# Fitting a helical minibinder to a charged and greasy antitoxin surface

How do you cover a surface where oily side chains sit among charged ones? This largely helical site mixes leucines, a methionine and a tryptophan with arginines, histidines and acids. A binder has to bury the first group without stranding the polar groups of the second.

The target is an antitoxin Xre/MbcA/ParS-like toxin-binding domain-containing protein from Mycobacteriales: MRDKGGRVAADDPLSAHRMKLLGEAFTQTQLAKLVGVSPSQTSRWTSGEERPSPSAAPALIDLEHVYARARLVWGSETARIWMESSNAFLAGARPLDVLRTEGPGRVLEALDAEMWGGAA

The starting binder is a 66-residue, three-helix miniprotein: SKELKELLNYLKAQSKEYMREFKETGDEKAFYYANYYAFLYVYYKSGGKNSKEQIEFYAFLIEEMQ

Predicted complex (target, then binder):
Amino acid sequence: MRDKGGRVAADDPLSAHRMKLLGEAFTQTQLAKLVGVSPSQTSRWTSGEERPSPSAAPALIDLEHVYARARLVWGSETARIWMESSNAFLAGARPLDVLRTEGPGRVLEALDAEMWGGAA
Amino acid sequence: SKELKELLNYLKAQSKEYMREFKETGDEKAFYYANYYAFLYVYYKSGGKNSKEQIEFYAFLIEEMQ
């Protein structure tokens, strides 16, 4: 139970596994910035001392989903670069920016196109 | 070989079906199955050279959610 007054329990039992996967390509400081929390929080998620709050868990989960799909197509470094670079499928937006402002849907569609091609 | 092509087609179809299920329902288990089959596809397409660790990881996650 996370508690700083009127607490909501964080309930992502896979958070440490997600942090391990994302750690292939992102530093703790980068992950903290992407999720909107402190690096000490991401360190505690990694160690298993703490799970993400309900406000942070969706962002971590979405980030891991996008990264996992990118890893189907590329190695860890190239997957990160793809996520940080402007993208024609996304009308010139960067996947990480679309993820933050719109959620994962359009980004996952772009990755499916990379993995399987547009027509099948 | 013919068997390899049939296997790859099966793995691709399974992955796409589970990804469709995930997009429709939000079911995390469907996402892990979609990744499991996609990494199997990559593994067999590469002649067994790539993605073994990822296959094991998603198999583990699927087991944990049973």
């Amino acid at each position: 139970m996370r508690d700083k007054g009127g607490r909501v329990a964080a309930d992502d039992p896979l958070s440490a596994h997600r942090m391990k996967l994302l750690g292939e390509a992102f530093t703790q400081t980068q992950l903290a910035k992407l999720v909107g929390v402190s690096p000490s929080q991401t360190s505690r998620w990694t160690s298993g001392e703490e799970r993400p709050s309900p406000s942070a868990a969706p962002a971590l989960i979405d980030l891991e989903h996008v990264y996992a799909r990118a890893r189907l197509v590329w190695g860890s470094e190239t997957a990160r670069i793809w996520m940080e670079s402007s993208n024609a499928f996304l009308a010139g937006a960067r996947p990480l920016d679309v993820l933050r402002t719109e959620g994962p849907g359009r980004v996952l569609e772009a990755l499916d196109a990379e993995m399987w091609g547009g027509a099948a | 070989s013919k068997e390899l092509k049939e296997l790859l087609n099966y793995l691709k179809a399974q992955s796409k079906e589970y990804m469709r299920e995930f997009k429709e329902t939000g079911d995390e288990k469907a996402f892990y199955y979609a990744n499991y089959y996609a990494f199997l596809y990559v593994y067999y397409k590469s002649g067994g050279k790539n993605s073994k660790e990822q296959i094991e990881f998603y198999a583990f996650l699927i087991e944990e959610m049973q």

Nothing here has been made or tested, so all structures and binding effects are predictions. Every replacement is in the binder, and each mutant is compared with the parent sequence, meaning the best design so far.

## 1. F31I

In silico, F31I should lower affinity for the target. On helix 2, F31 lies against target H65, A68 and R69. Isoleucine keeps H65 but trades the others for target L108, and the binder settles differently. A flat ring probably suits this spot better than a branched chain.

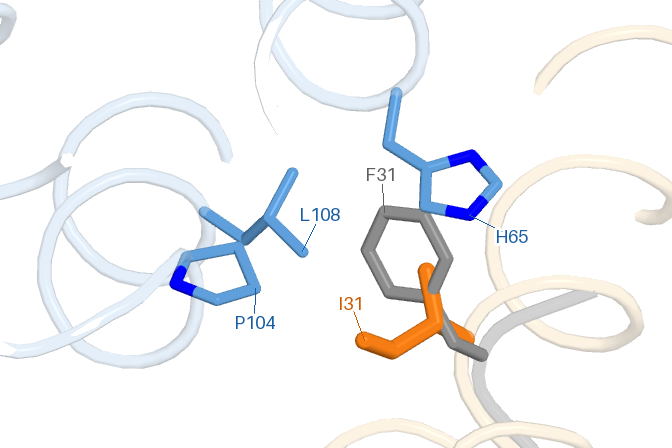
F31I near target H65 and L108, with the old binder overlaid on the new pose: old side chain gray, new orange, target residues blue. Only one of the repeated predictions is pictured each time, with dashes for its possible hydrogen bonds; the discussion ignores those that don't recur across predictions.

## 2. E28K

Under E28K, predicted binding is far worse. E28, early in helix 2, forms a salt bridge with target R18 and a hydrogen bond with target H65, though it also sits near the target's acidic E64. The lysine mutant cannot be placed reliably, plausibly because its positive charge repels R18.

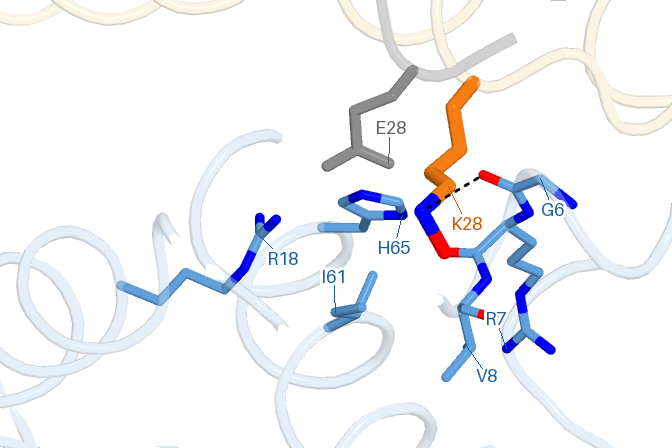
E28K with target R7, R18, I61 and H65.

## 3. F22I, A38G, V42Y and L61E

Against the parent sequence, the F22I/A38G/V42Y/L61E mutant loses heavily on predicted affinity. In the parent, F22 meets target H65, A38 meets target L72, V42 grazes target L72 and M115, and L61 meets target H17. The mutant has no dependable docking position. Glycine may weaken helix 2, or tyrosine may crowd it, but no replacement can be singled out.

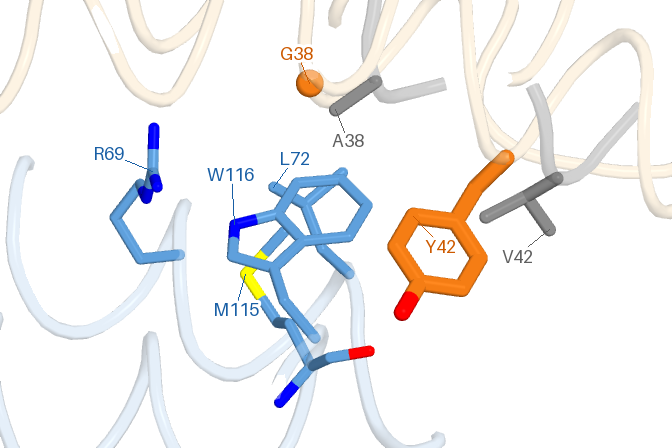
V42Y and A38G with target R69, L72, M115 and W116.

## 4. F31W

When F31W is introduced, modelled binding declines. Tryptophan keeps target H65 and R69 but loses A68, and binder K23 gives up its salt bridge to target D112. With isoleucine also falling short, this position seems to need phenylalanine's size as well as its flatness.

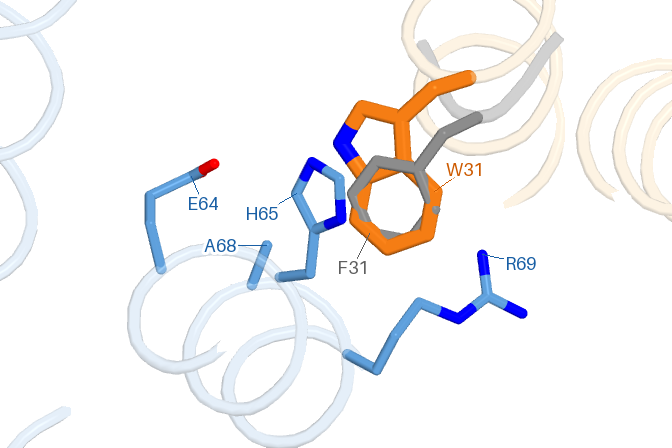
F31W with target H65, A68 and R69.

## 5. S51A

S51A leaves the design a stronger predicted binder and is carried forward. Neither side chain at this helix 3 position touches the target consistently. Binder N50 gains a hydrogen bond to target R71, while E28 loses its bridge to target R18. These contacts do not clearly explain the gain; alanine's preference for helices may contribute.

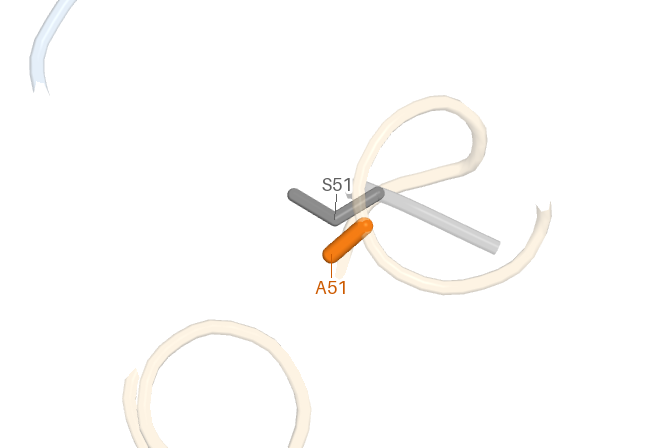
S51A, with no target residue close enough to draw.

## 6. T25E

In silico, T25E should sharply lower affinity. Position 25, on helix 1, has no lasting target contact before or after. Elsewhere, binder K23 loses its salt bridge to target E109, and N50 its bond to target R71. Why the penalty is so large is unclear.

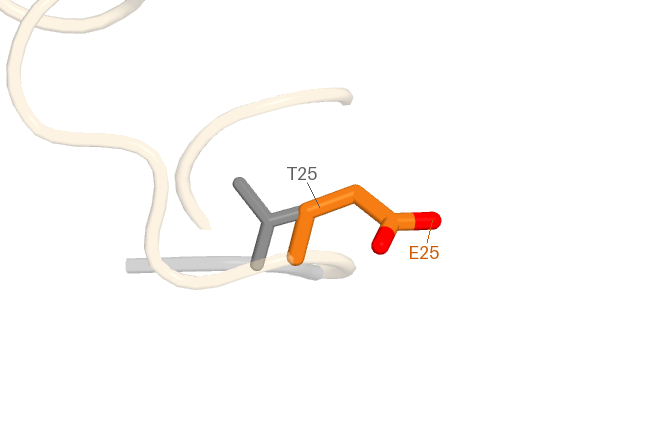
T25E, with the old binder overlaid on the new pose and no target residue close enough to draw.

## 7. F39W

Under F39W, predicted binding is better, and the mutant becomes the parent sequence. Both rings rest on target R71 and L72 from helix 2, but the broader indole probably covers the arginine and leucine more fully. Binder E28 also recovers its bridge to target R18.

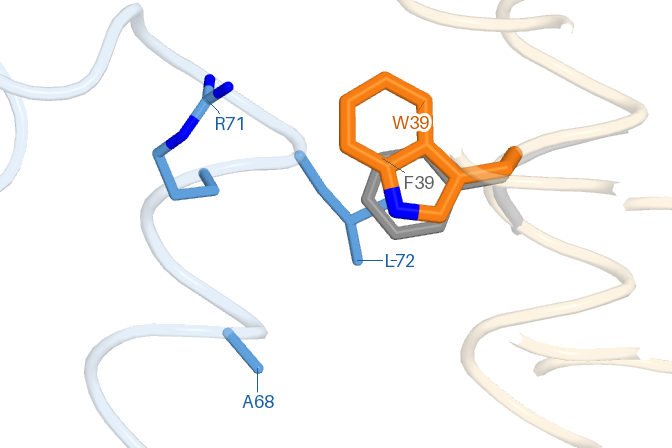
F39W with target A68, R71 and L72.

## 8. M19F, K23M, F57M and E64F

Against the parent sequence, the M19F/K23M/F57M/E64F mutant wins on predicted affinity, and all four replacements stay. On helix 1, F19 keeps methionine's contacts with target R69 and L108 and adds D112. M23 exchanges lysine's salt bridges to target E109 and D112 for packing against G105, L108 and E109.

On helix 3, M57 reaches target H17 and F64 reaches target P13 and L14, where their predecessors in the parent make no regular contact. Wider nonpolar coverage may explain the gain, but the credit belongs to the set.

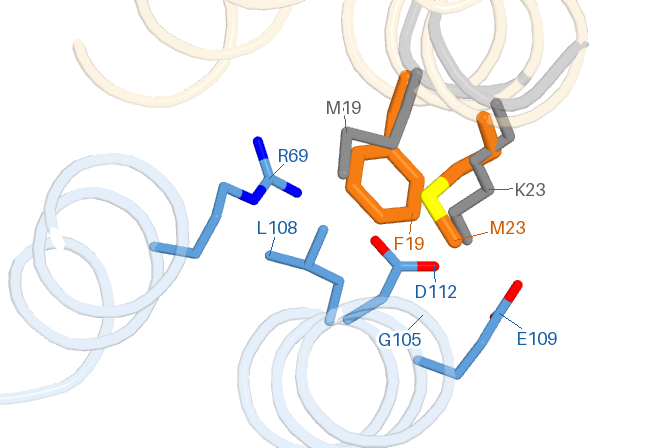
K23M and M19F with target R69, G105, L108, E109 and D112.

## 9. W39Y

When W39Y is introduced, modelled binding holds about steady, so W39 stays. Tyrosine still lies against target L72, and hydrogen bonds to the backbone of R71 and L72 replace the packing on R71. Those bonds may compensate for the smaller ring.

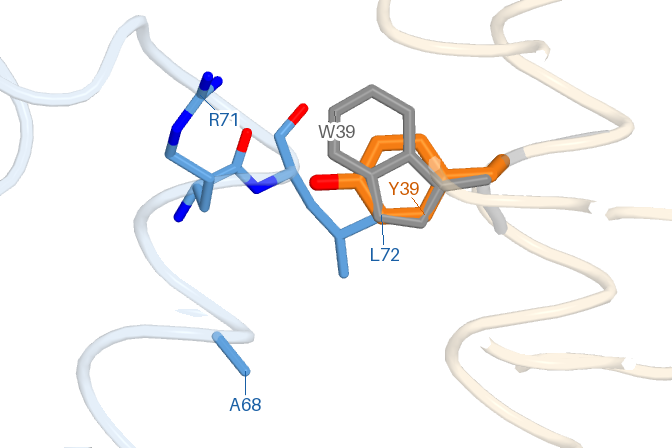
W39Y with target A68, R71 and L72.

## 10. K12W, K16I, R20Y and Y58M

Together, K12W, K16I, R20Y and Y58M leave the design a much weaker predicted binder. The parent's helix 1 lysines lean on target W116, R20 has no stable partner, and Y58 only brushes target L21 and A68. The mutant finds no convincing binding arrangement. It sheds considerable positive charge and adds bulk, but the cause is unresolved.

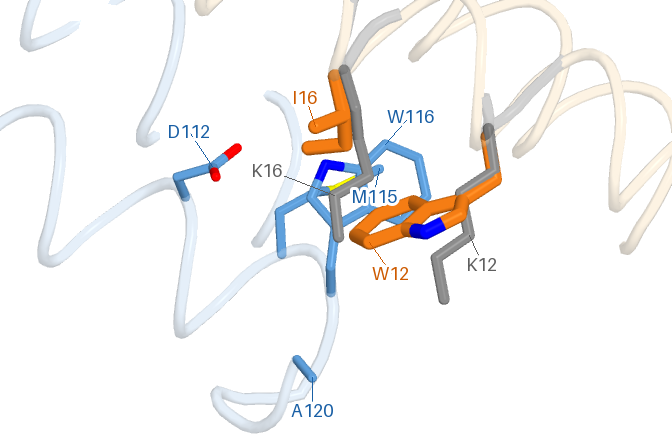
K12W and K16I, overlaid on the earlier design's pose, with target D112, M115 and W116.

## 11. Y41F

In silico, Y41F should not appreciably alter affinity, and Y41 remains. Either ring sits against target W116 from helix 2, suggesting that the hydroxyl contributes little.

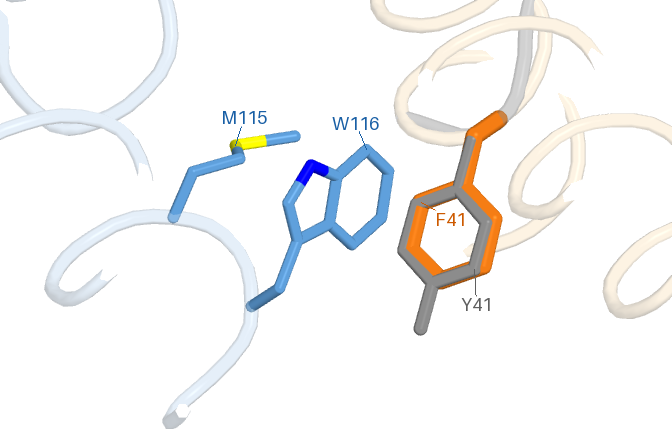
Y41F with target M115 and W116.

## 12. V42I

Under V42I, predicted binding is essentially unaffected. Isoleucine's extra carbon turns valine's glancing contact with target L72 and M115 into real packing, yet the closer fit brings no clear benefit. The parent keeps V42.

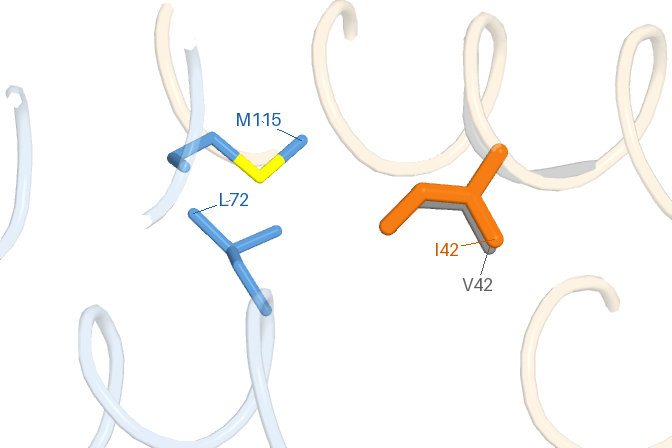
V42I with target L72 and M115.

## 13. F19Y

Against the parent sequence, the F19Y mutant roughly ties on predicted affinity and is set aside. Tyrosine keeps target R69 and D112 but loses L108. Helix 3 gains contacts with target L14 and L21, perhaps offsetting that loss.

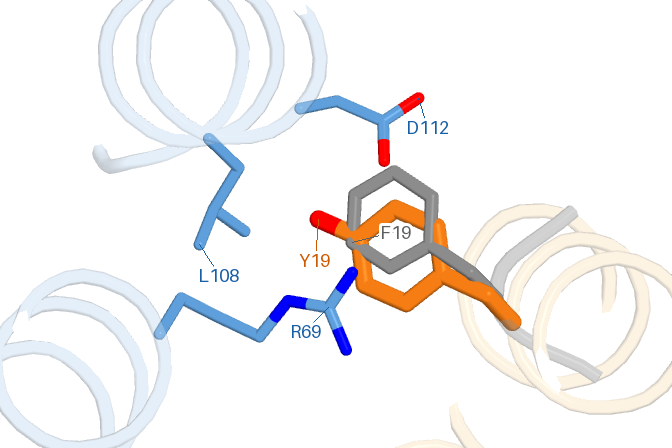
F19Y with target R69, L108 and D112.

## 14. K16L

When K16L is introduced, modelled binding holds about level, and K16 stays. Leucine meets target W116 as lysine does, so the contact probably depends on the hydrocarbon chain more than the charge.

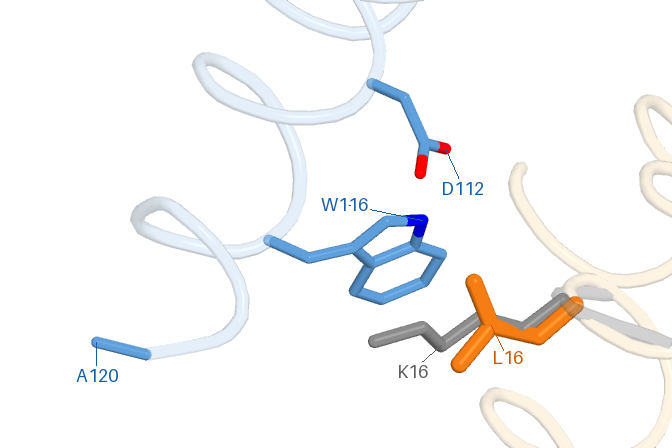
K16L with target D112, W116 and A120.

## 15. Y58H

Y58H leaves the design about as good a predicted binder and is not adopted. Histidine drops tyrosine's faint contact with target L21 and A68, while binder N50 bonds to target R71 again. This helix 3 side chain appears to carry little of the interface.

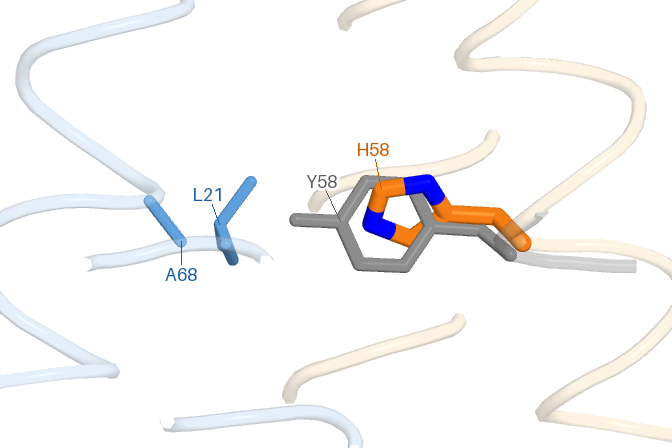
Y58H with target L21 and A68.

## 16. F19I, E28Y, N35Q and A38T

In silico, F19I, E28Y, N35Q and A38T together should greatly lower affinity. I19 retains only target R69. Y28 lies against target I61 and H65, giving up glutamate's bonds to R18 and H65. Q35 preserves asparagine's hydrogen bond to target R69, and T38 adds R69 and W116 to alanine's contact with L72.

The binder also moves, and its Y32 loses target L14, R18 and E64. Disruption around R18 is a plausible cause, though no replacement is isolated.

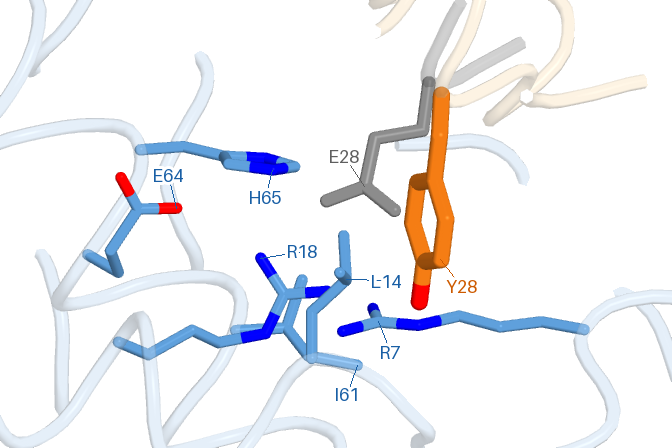
E28Y with target L14, R18, I61, E64 and H65.

## What this target wants

The best design carries M19F, K23M, F39W, S51A, F57M and E64F, and is predicted to bind far better than the start: SKELKELLNYLKAQSKEYFREFMETGDEKAFYYANYYAWLYVYYKSGGKNAKEQIEMYAFLIEFMQ

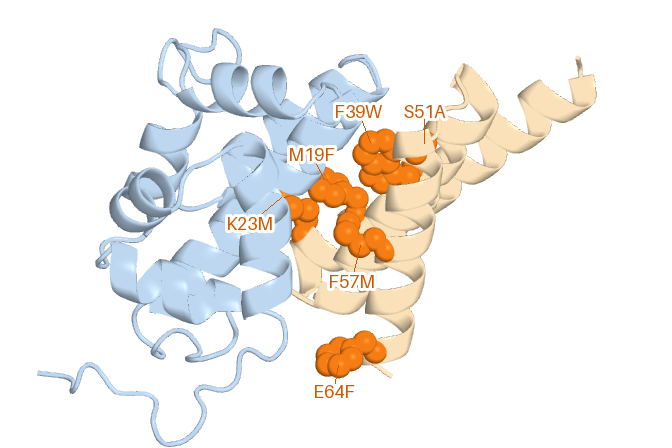
The final complex, with the target pale blue, the binder pale orange and the changed side chains as orange spheres.

On helix 2, the predictions favor glutamate at 28 facing target R18 and H65, phenylalanine at 31 over target H65, A68 and R69, and tryptophan or tyrosine at 39 beside target R71 and L72. Binder Y32 and N35 supply hydrogen bonds, and the small A38 fits against target L72, though none is varied alone.

Around that center, they favor alanine at 51 and, as a group, an aromatic ring at 19 near target R69, M23 against target L108, and M57 and F64 over target H17, P13 and L14. Target W116 accepts lysine or leucine at binder position 16, and tyrosine or phenylalanine at 41.

The predictions argue against lysine at 28, isoleucine or tryptophan at 31, and glutamate at 25, even though that last position has no lasting contact with the target.